Fitting a nanobody to an NTF2 family protein

This site poses a problem of mixed chemistry: a binder must cover oily aromatic and methionine side chains while satisfying nearby charges and backbone groups that would otherwise bond to water. The target is a nuclear transport factor 2 (NTF2) family protein from Paenibacillus tarimensis. All structures and binding effects here are computed, not measured.

Target sequence: MSQHAMQELFHKFCQSILEKNMDDFFELFDDEAVFEYPYAPNGYTERMEGKEAIVRHLKDFPQQVDITQFGEPSFYFTLDPSVMIVEFEVTDGRMLSTGKPYLQKYISVIKTKNSKIIHYKDYWNPLVALAAMQGEMQQQAF

Starting nanobody: DVQLVESGGGLVQPGGSLRLSCAASESLSIFSVLAWYRQGPGEQRELVAVINSVGITNYADSVKGRFTISRDNAKNMVYLLMSNLRPEDTAVYYCNRGFSDPWGQGTQVTVSS

Predicted structure:
Amino acid sequence: MSQHAMQELFHKFCQSILEKNMDDFFELFDDEAVFEYPYAPNGYTERMEGKEAIVRHLKDFPQQVDITQFGEPSFYFTLDPSVMIVEFEVTDGRMLSTGKPYLQKYISVIKTKNSKIIHYKDYWNPLVALAAMQGEMQQQAF
Amino acid sequence: DVQLVESGGGLVQPGGSLRLSCAASESLSIFSVLAWYRQGPGEQRELVAVINSVGITNYADSVKGRFTISRDNAKNMVYLLMSNLRPEDTAVYYCNRGFSDPWGQGTQVTVSS
């Protein structure tokens, strides 16, 4: 894909999350795509192999984390034209079970083929995630 | 879907104890919240206890001080230790990720003298 096309793919990725449109989100992925959490702590999901696994694990993300705004991304292109690296952050969001702010920072390593994501490495700060869950849980969220 | 399978129910006398287990078929995300629900005869399913990925819990008032929810993320297990059981605790107990389909078969707990 061209550099512009990969940037447009990432903007669709973000927009689908902001709109809570998970069907649009999943359409970005190849049927055999791999989604990884390289910084997930031991005992949590670290890797989803295939689009069915991605759907199974991520369909409920909008009911767990409410992201309402991303900051401006920084794009880095590599010698492999199928690979892009993106730095971006949540500038407005919250953990729904606790109501706490969720202001996460990301690095994503994204590989594409045939205009689809075939590998997504989702690097995030696990301390931010764990801190957002520390607090009184709201029973009505369950 | 990720499957959640309940076990450990049985017949127990008032004042007795049971430990329920819930096995997940796959690891769960760091954002997951798991809960025990119960449904008595002719009643709606109700929340019993909830636990997040970091071990923060909440309980229904009717079970506070008697029930303890716990979680082993490495084994994909959630537990409900039930103590000082009463006849009104008789129900099918379900493990779920937020009151959503699909539900497992549940595990029957019967408290009778």

Numbering runs sequentially along each chain, without an antibody scheme. Swaps are always in the nanobody, mostly in its CDR loops, and the residues they contact are the target's. Each mutant is built on and compared with the running best, initially the starting nanobody.

What do F31R and G98F do? Phe31 in CDR1 nestles among the target's Phe61, Gln64, Val65, Met95, Tyr102 and Met133, while Gly98 in CDR3 grazes Phe142.

Prediction: Computed binding falls sharply, and no reliable pose emerges. Burying a charge in this oily pocket is a likely cost, though the added CDR3 ring may contribute.

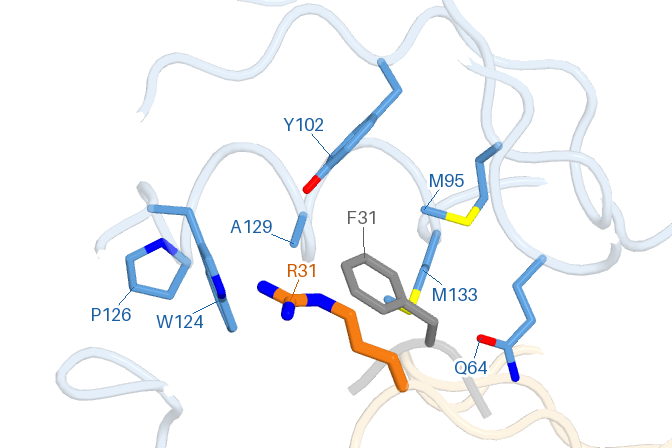
F31R is overlaid on the earlier pose near target Met95, Tyr102 and Met133, with the old side chain gray, the new orange and target residues blue. Dashes in these pictures mark polar contacts in a single prediction; only those that persist from model to model count as bonds in the text.

How do V50L and I56F fare in CDR2? Val50 rests on the target's Met137 and Phe142, and Ile56 on Met137.

Prediction: The pair is expected to hurt. Leu50 only brushes Ser97, Phe56 lies against Ser97 and Thr98, and the nanobody's Val33 and Asn52 also leave Met137. The larger side chains seem to displace that methionine.

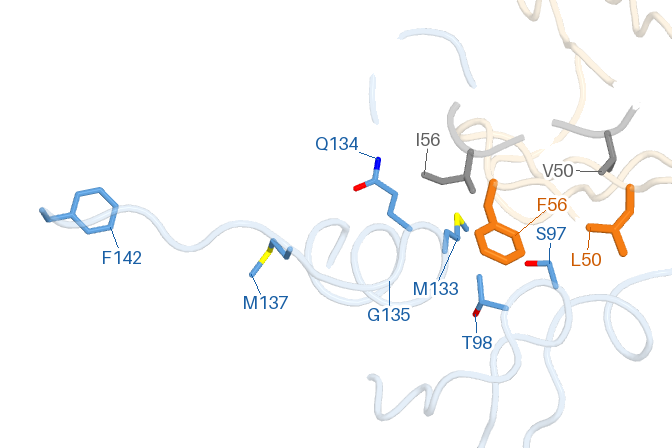
I56F and V50L appear with target Ser97, Thr98, Met137 and Phe142.

What follows from E26S with N58P? Glu26 in CDR1 forms a salt bridge with the target's Arg56 and a hydrogen bond with His57. Asn58 in CDR2 bonds to the Met137 backbone.

Prediction: Computed binding drops steeply, leaving the pose uncertain. Serine cannot form the salt bridge, and proline may distort the binder's backbone.

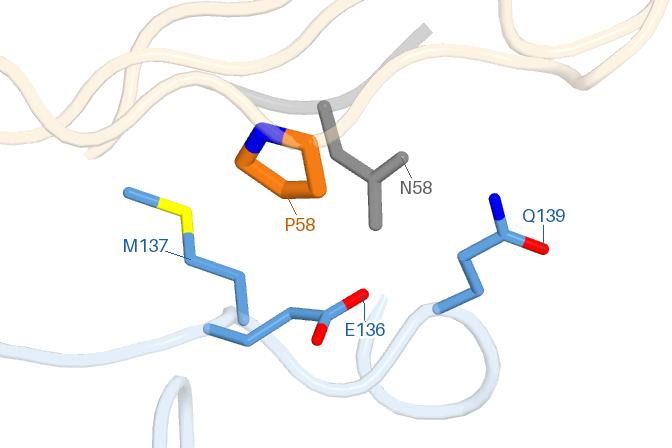
N58P is shown beside target Glu136, Met137 and Gln139.

Consider F31Y and I56A. Phe31 occupies the pocket by the target's Phe61 and Met95, and Ile56 covers Met137. What changes?

Prediction: These swaps are expected to hurt badly, with no dependable pose. Tyrosine may bury an unpaired hydroxyl, while alanine offers Met137 little surface.

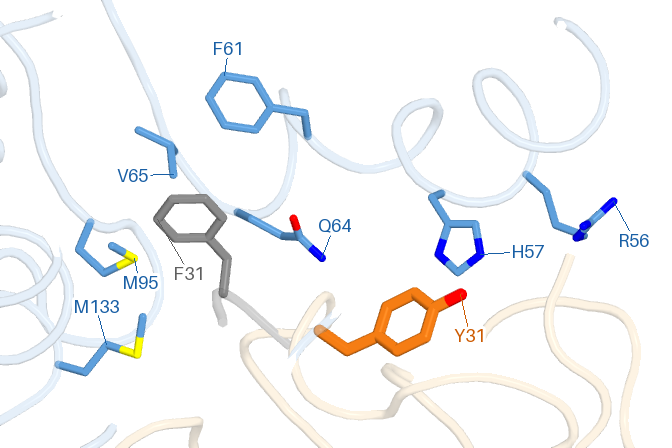
F31Y is overlaid on the earlier pose near target Phe61, Val65 and Met95.

What about S29F and S32G in CDR1? Ser29 lightly touches the target's Tyr44, Thr45 and Gln64, and Ser32 skims Gln64.

Prediction: Computed binding goes far down, and the placement is unreliable. Such faint contacts do not explain it, though glycine could loosen the loop.

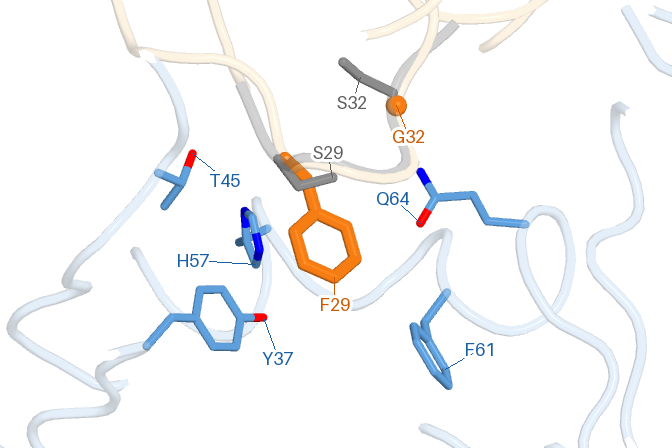
S29F and S32G appear with target Tyr37, Thr45 and Gln64.

How does CDR2 take V54W and I56H? Val54 sits against the target's Leu130 and Met133, and Ile56 against Met137.

Prediction: A large loss in binding is computed. Trp54 keeps Leu130 but loses Met133. His56 bonds to the Gly135 backbone and touches Glu136 and Met137, yet compact aliphatic groups apparently fit this surface better.

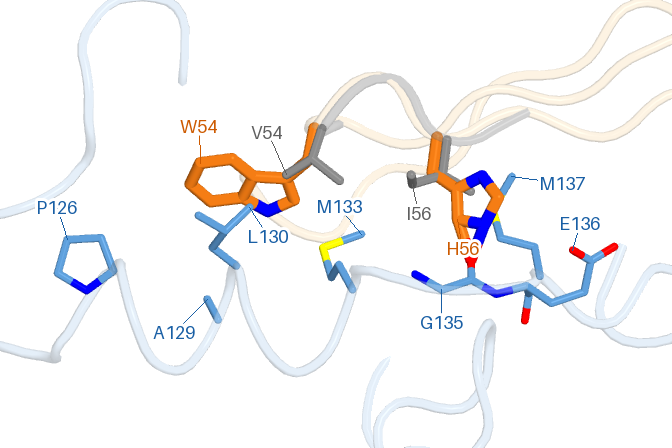
I56H and V54W are drawn with target Leu130, Met133, Gly135 and Met137.

What happens with S27N and Y59N? Ser27 in CDR1 hydrogen-bonds to the target's Thr45, while Tyr59 in CDR2 hardly reaches Gln139.

Prediction: The mutant is expected to bind much less well and has no trustworthy pose. Asparagine may misalign the Thr45 bonds, or losing tyrosine may unsettle the nanobody itself.

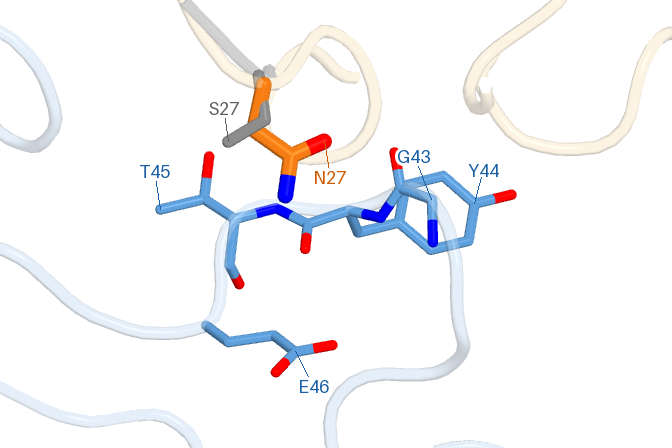
S27N is overlaid on the earlier pose near target Tyr44 and Thr45.

What do F31K, N52I and S53Y do together? Phe31 fills its pocket. In CDR2, Asn52 bonds to the target's Met133 backbone and touches Met137, and Ser53 holds Tyr44 through packing and a backbone hydrogen bond.

Prediction: Computed binding plunges, without a convincing pose. A buried charge, a lost hydrogen bond and added bulk are all plausible causes.

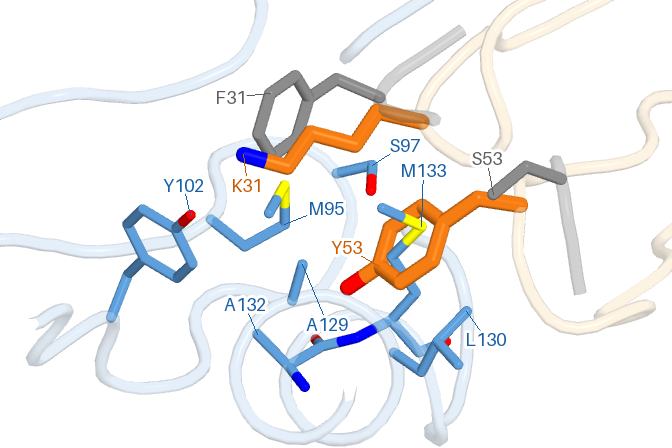
F31K and S53Y are overlaid on the earlier pose near target Met95, Tyr102 and Met133.

And F31K with L28S and Y59F? Phe31 lies in the pocket, Leu28 in CDR1 pairs its backbone with the target's Thr45, and Tyr59 grazes Gln139.

Prediction: This set is expected to hurt greatly, and its pose is unresolved. Serine could keep the backbone bonds, so suspicion falls on lysine in oily surroundings.

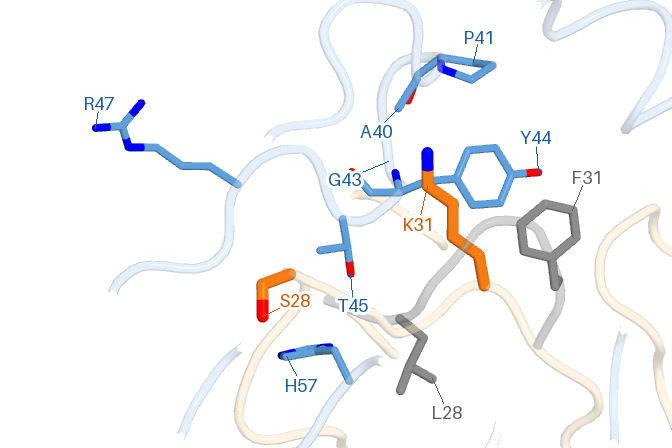
F31K and L28S are overlaid on the earlier pose near target Tyr44, Thr45 and His57.

How do I30L and S53P compare with the running best? Ile30 in CDR1 fits among the target's Pro41, Tyr44, Trp124, Leu130 and Met133, and Ser53 holds Tyr44.

Prediction: Computed binding goes down. Leu30 loses Met133, which Pro53 picks up while retaining Tyr44, and the nanobody's Val33 leaves Met137. Altered branching or a stiffer CDR2 may shift the fit.

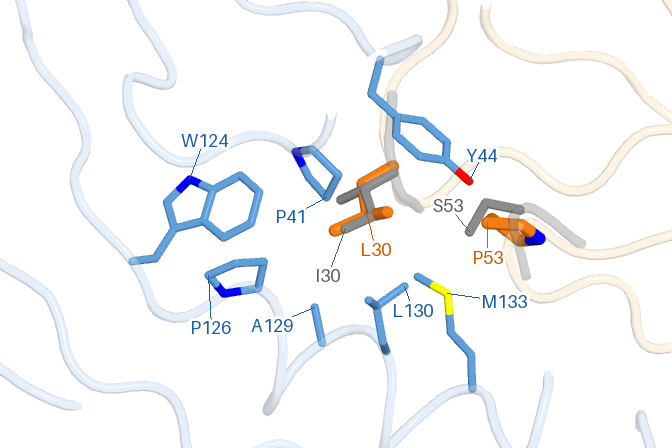
I30L and S53P appear with target Pro41, Tyr44, Trp124 and Met133.

What comes of S53L and R97N? Ser53 contacts the target's Tyr44, and Arg97 in CDR3 forms a salt bridge with Asp60.

Prediction: The swaps are expected to hurt. Leu53 keeps Tyr44, while Asn97 scarcely meets Asp60. CDR3 finds other polar contacts, but the nanobody's Glu26 loses His57 and its Ser27 loses a Thr45 bond, suggesting a poorer seat for CDR1.

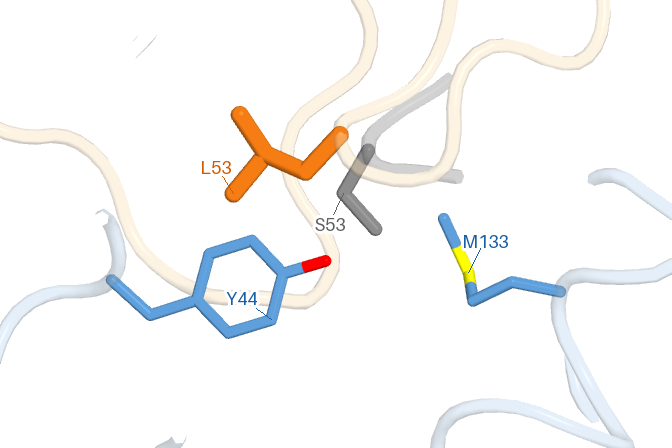
S53L is shown with target Tyr44 and Met133.

What is the effect of S27T and I51L? Ser27 bonds to the target's Thr45 through side chain and backbone, and Ile51 in CDR2 brushes Met137.

Prediction: Down goes computed binding. Thr27 gains packing on Tyr44 but keeps only the backbone bond, and Leu51 remains peripheral. The lost hydroxyl bond or looser packing elsewhere may be responsible.

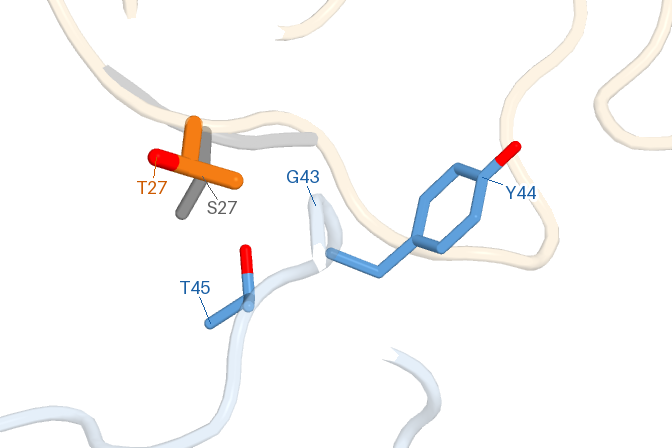
S27T is drawn with target Gly43, Tyr44 and Thr45.

Where do S29A and R97K lead? Ser29 lightly meets the target's Tyr44, Thr45 and Gln64, and Arg97 pairs with Asp60.

Prediction: Computed binding declines heavily, with no credible pose. Lysine keeps the charge and alanine is small, so the contacts offer no clear explanation.

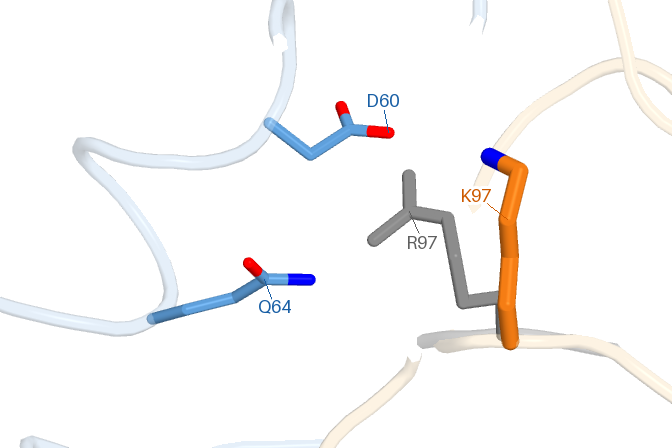
R97K is overlaid on the earlier pose near target Asp60 and Gln64.

How about S29A, I30K and G98T? Ser29 skims the target's Thr45 region, Ile30 sits by Tyr44, Trp124 and Leu130, and Gly98 grazes Phe142.

Prediction: The combination is expected to hurt severely, and no pose is secure. Lysine in a hydrophobic hollow is a likely burden, although S29A, shared with the previous mutant, may also matter.

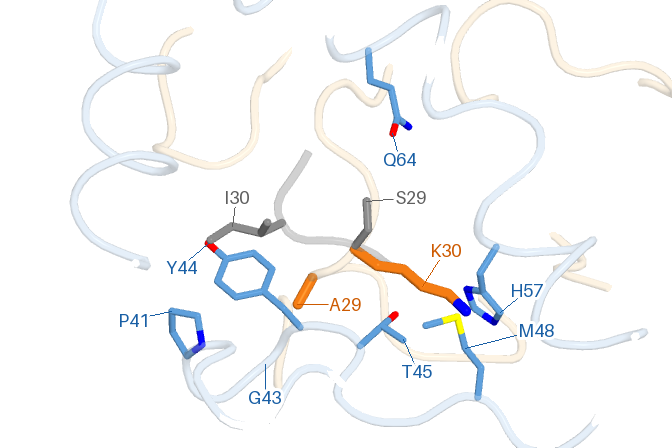
I30K and S29A are overlaid on the earlier pose near target Pro41, Tyr44 and Thr45.

What do S53A and N58K bring? Ser53 holds the target's Tyr44, and Asn58 bonds to the Met137 backbone.

Prediction: Computed binding goes up, and both swaps enter the running best. Ala53 keeps Tyr44 and adds Met133. Lys58 trades the hydrogen bond for packing on Gln139 and Phe142, and the framework's Leu47 also reaches Phe142. Broader nonpolar contact, including lysine's hydrocarbon stem, probably accounts for the gain.

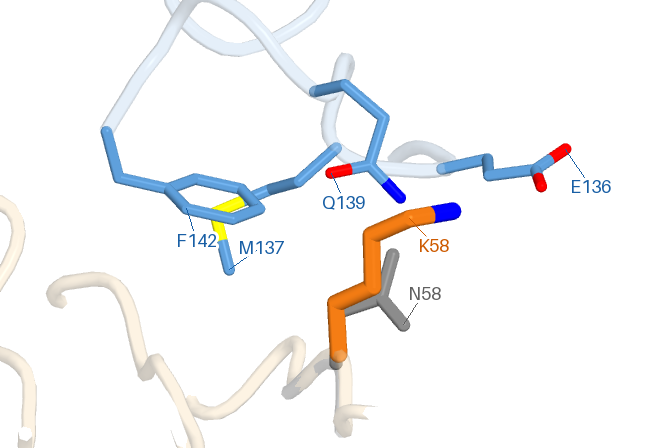
N58K appears with target Met137, Gln139 and Phe142.

How does CDR3 respond to R97S and G98L? Arg97 now bonds to the target's Arg56 backbone and pairs with Asp60, but lies near the positive Lys59. Gly98 has no lasting contact.

Prediction: The pair is expected to help and is carried forward. The nanobody's Ser97 makes no stable contact and Leu98 brushes Ala141, while its Phe31 reaches Trp124, Lys58 reaches Met137 and Ala60 reaches Phe142. Relief of charge repulsion or this resettling may outweigh the lost salt bridge.

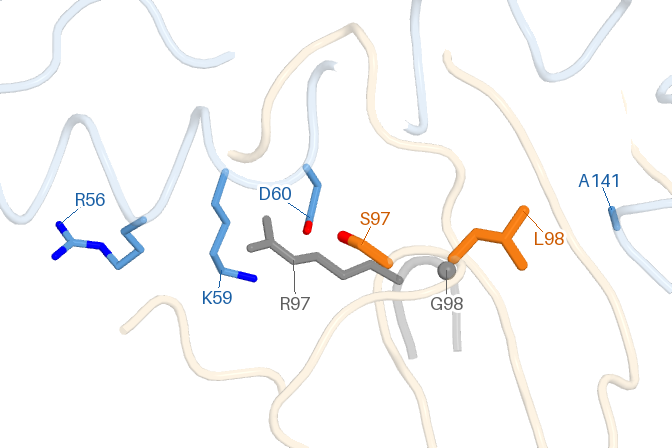
R97S and G98L are shown with target Arg56, Lys59, Asp60 and Ala141.

What results from S29F and T57M? Ser29 now makes a backbone hydrogen bond to the target's Thr45, and Thr57 in CDR2 grazes Met137.

Prediction: Computed binding decreases. Phe29 packs against Tyr37, Leu58, Phe61 and Gln64 but loses the Thr45 bond, while Met57 stays marginal. The ring fits, yet seems to shift its CDR1 neighbors, so extra packing need not pay.

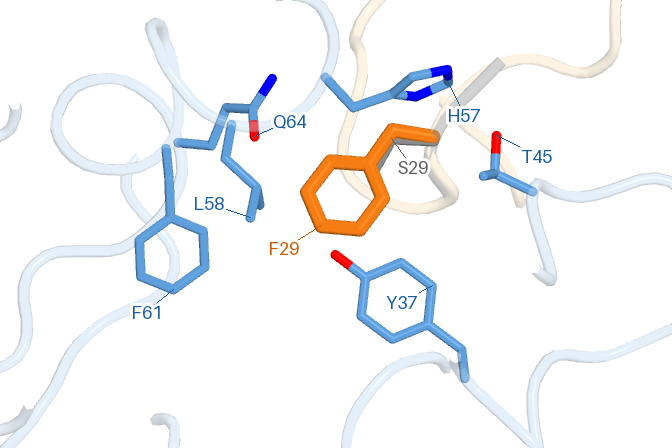
S29F is drawn with target Tyr37, Thr45, Leu58 and Phe61.

What do L28Q, V33L and S97R do? Leu28 pairs its backbone with the target's Thr45, Val33 in CDR1 touches Met137, and the nanobody's Ser97 has no lasting partner.

Prediction: These swaps are expected to help, and all join the running best. Gln28 preserves the backbone bonds, and Leu33 spans Met137 and the target's Ser97. The restored Arg97 only skims Arg56 and Asp60, while the nanobody's Asp101 gains a salt bridge with Lys59. Fuller packing and that charge pair are plausible contributors.

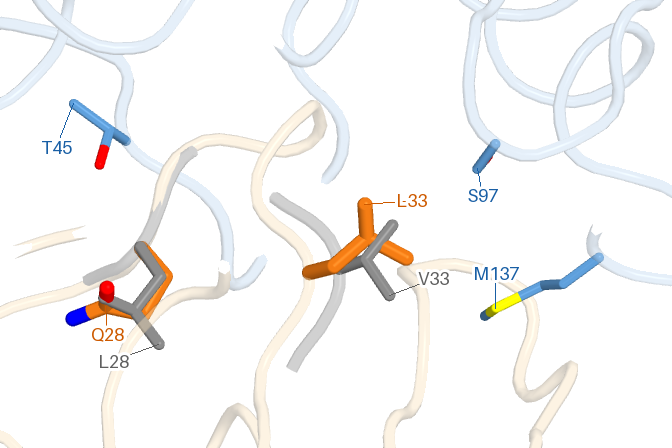
L28Q and V33L appear with target Thr45, Ser97 and Met137.

The best design overall carries L28Q, V33L, S53A, N58K and G98L. It is predicted to bind far better than the start, with a confidently modelled interface.

Final nanobody: DVQLVESGGGLVQPGGSLRLSCAASESQSIFSLLAWYRQGPGEQRELVAVINAVGITKYADSVKGRFTISRDNAKNMVYLLMSNLRPEDTAVYYCNRLFSDPWGQGTQVTVSS

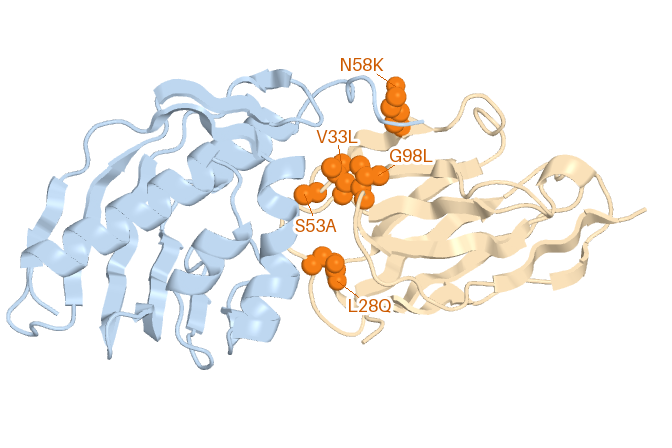
The final complex shows the target pale blue, the nanobody pale orange and side chains changed from the start as orange spheres.

Because every mutant combines swaps, individual preferences remain inferences. The predictions favor a hydrophobic center, with the nanobody's Ile30 against the target's Pro41, Tyr44, Trp124 and Leu130, and its Phe31 against Phe61 and Met133. They favor aliphatic side chains at binder positions 33, 47, 50, 54 and 56 over the target's Leu130, Met133, Met137 and Phe142, supported by a small Ala53 and the stem of Lys58.

Around that center, the predictions favor CDR1 backbone bonds from positions 27 to 29 to the target's Thr45, and the nanobody's Asn52 bonding to the Met133 backbone. Acidic binder residues suit the basic rim, with Glu26 facing Arg56 and Asp101 facing Lys59. The changes to avoid, on this computed evidence, are charge at binder positions 30 and 31, an added hydroxyl at 31, and bulky rings at 29, 54 and 56.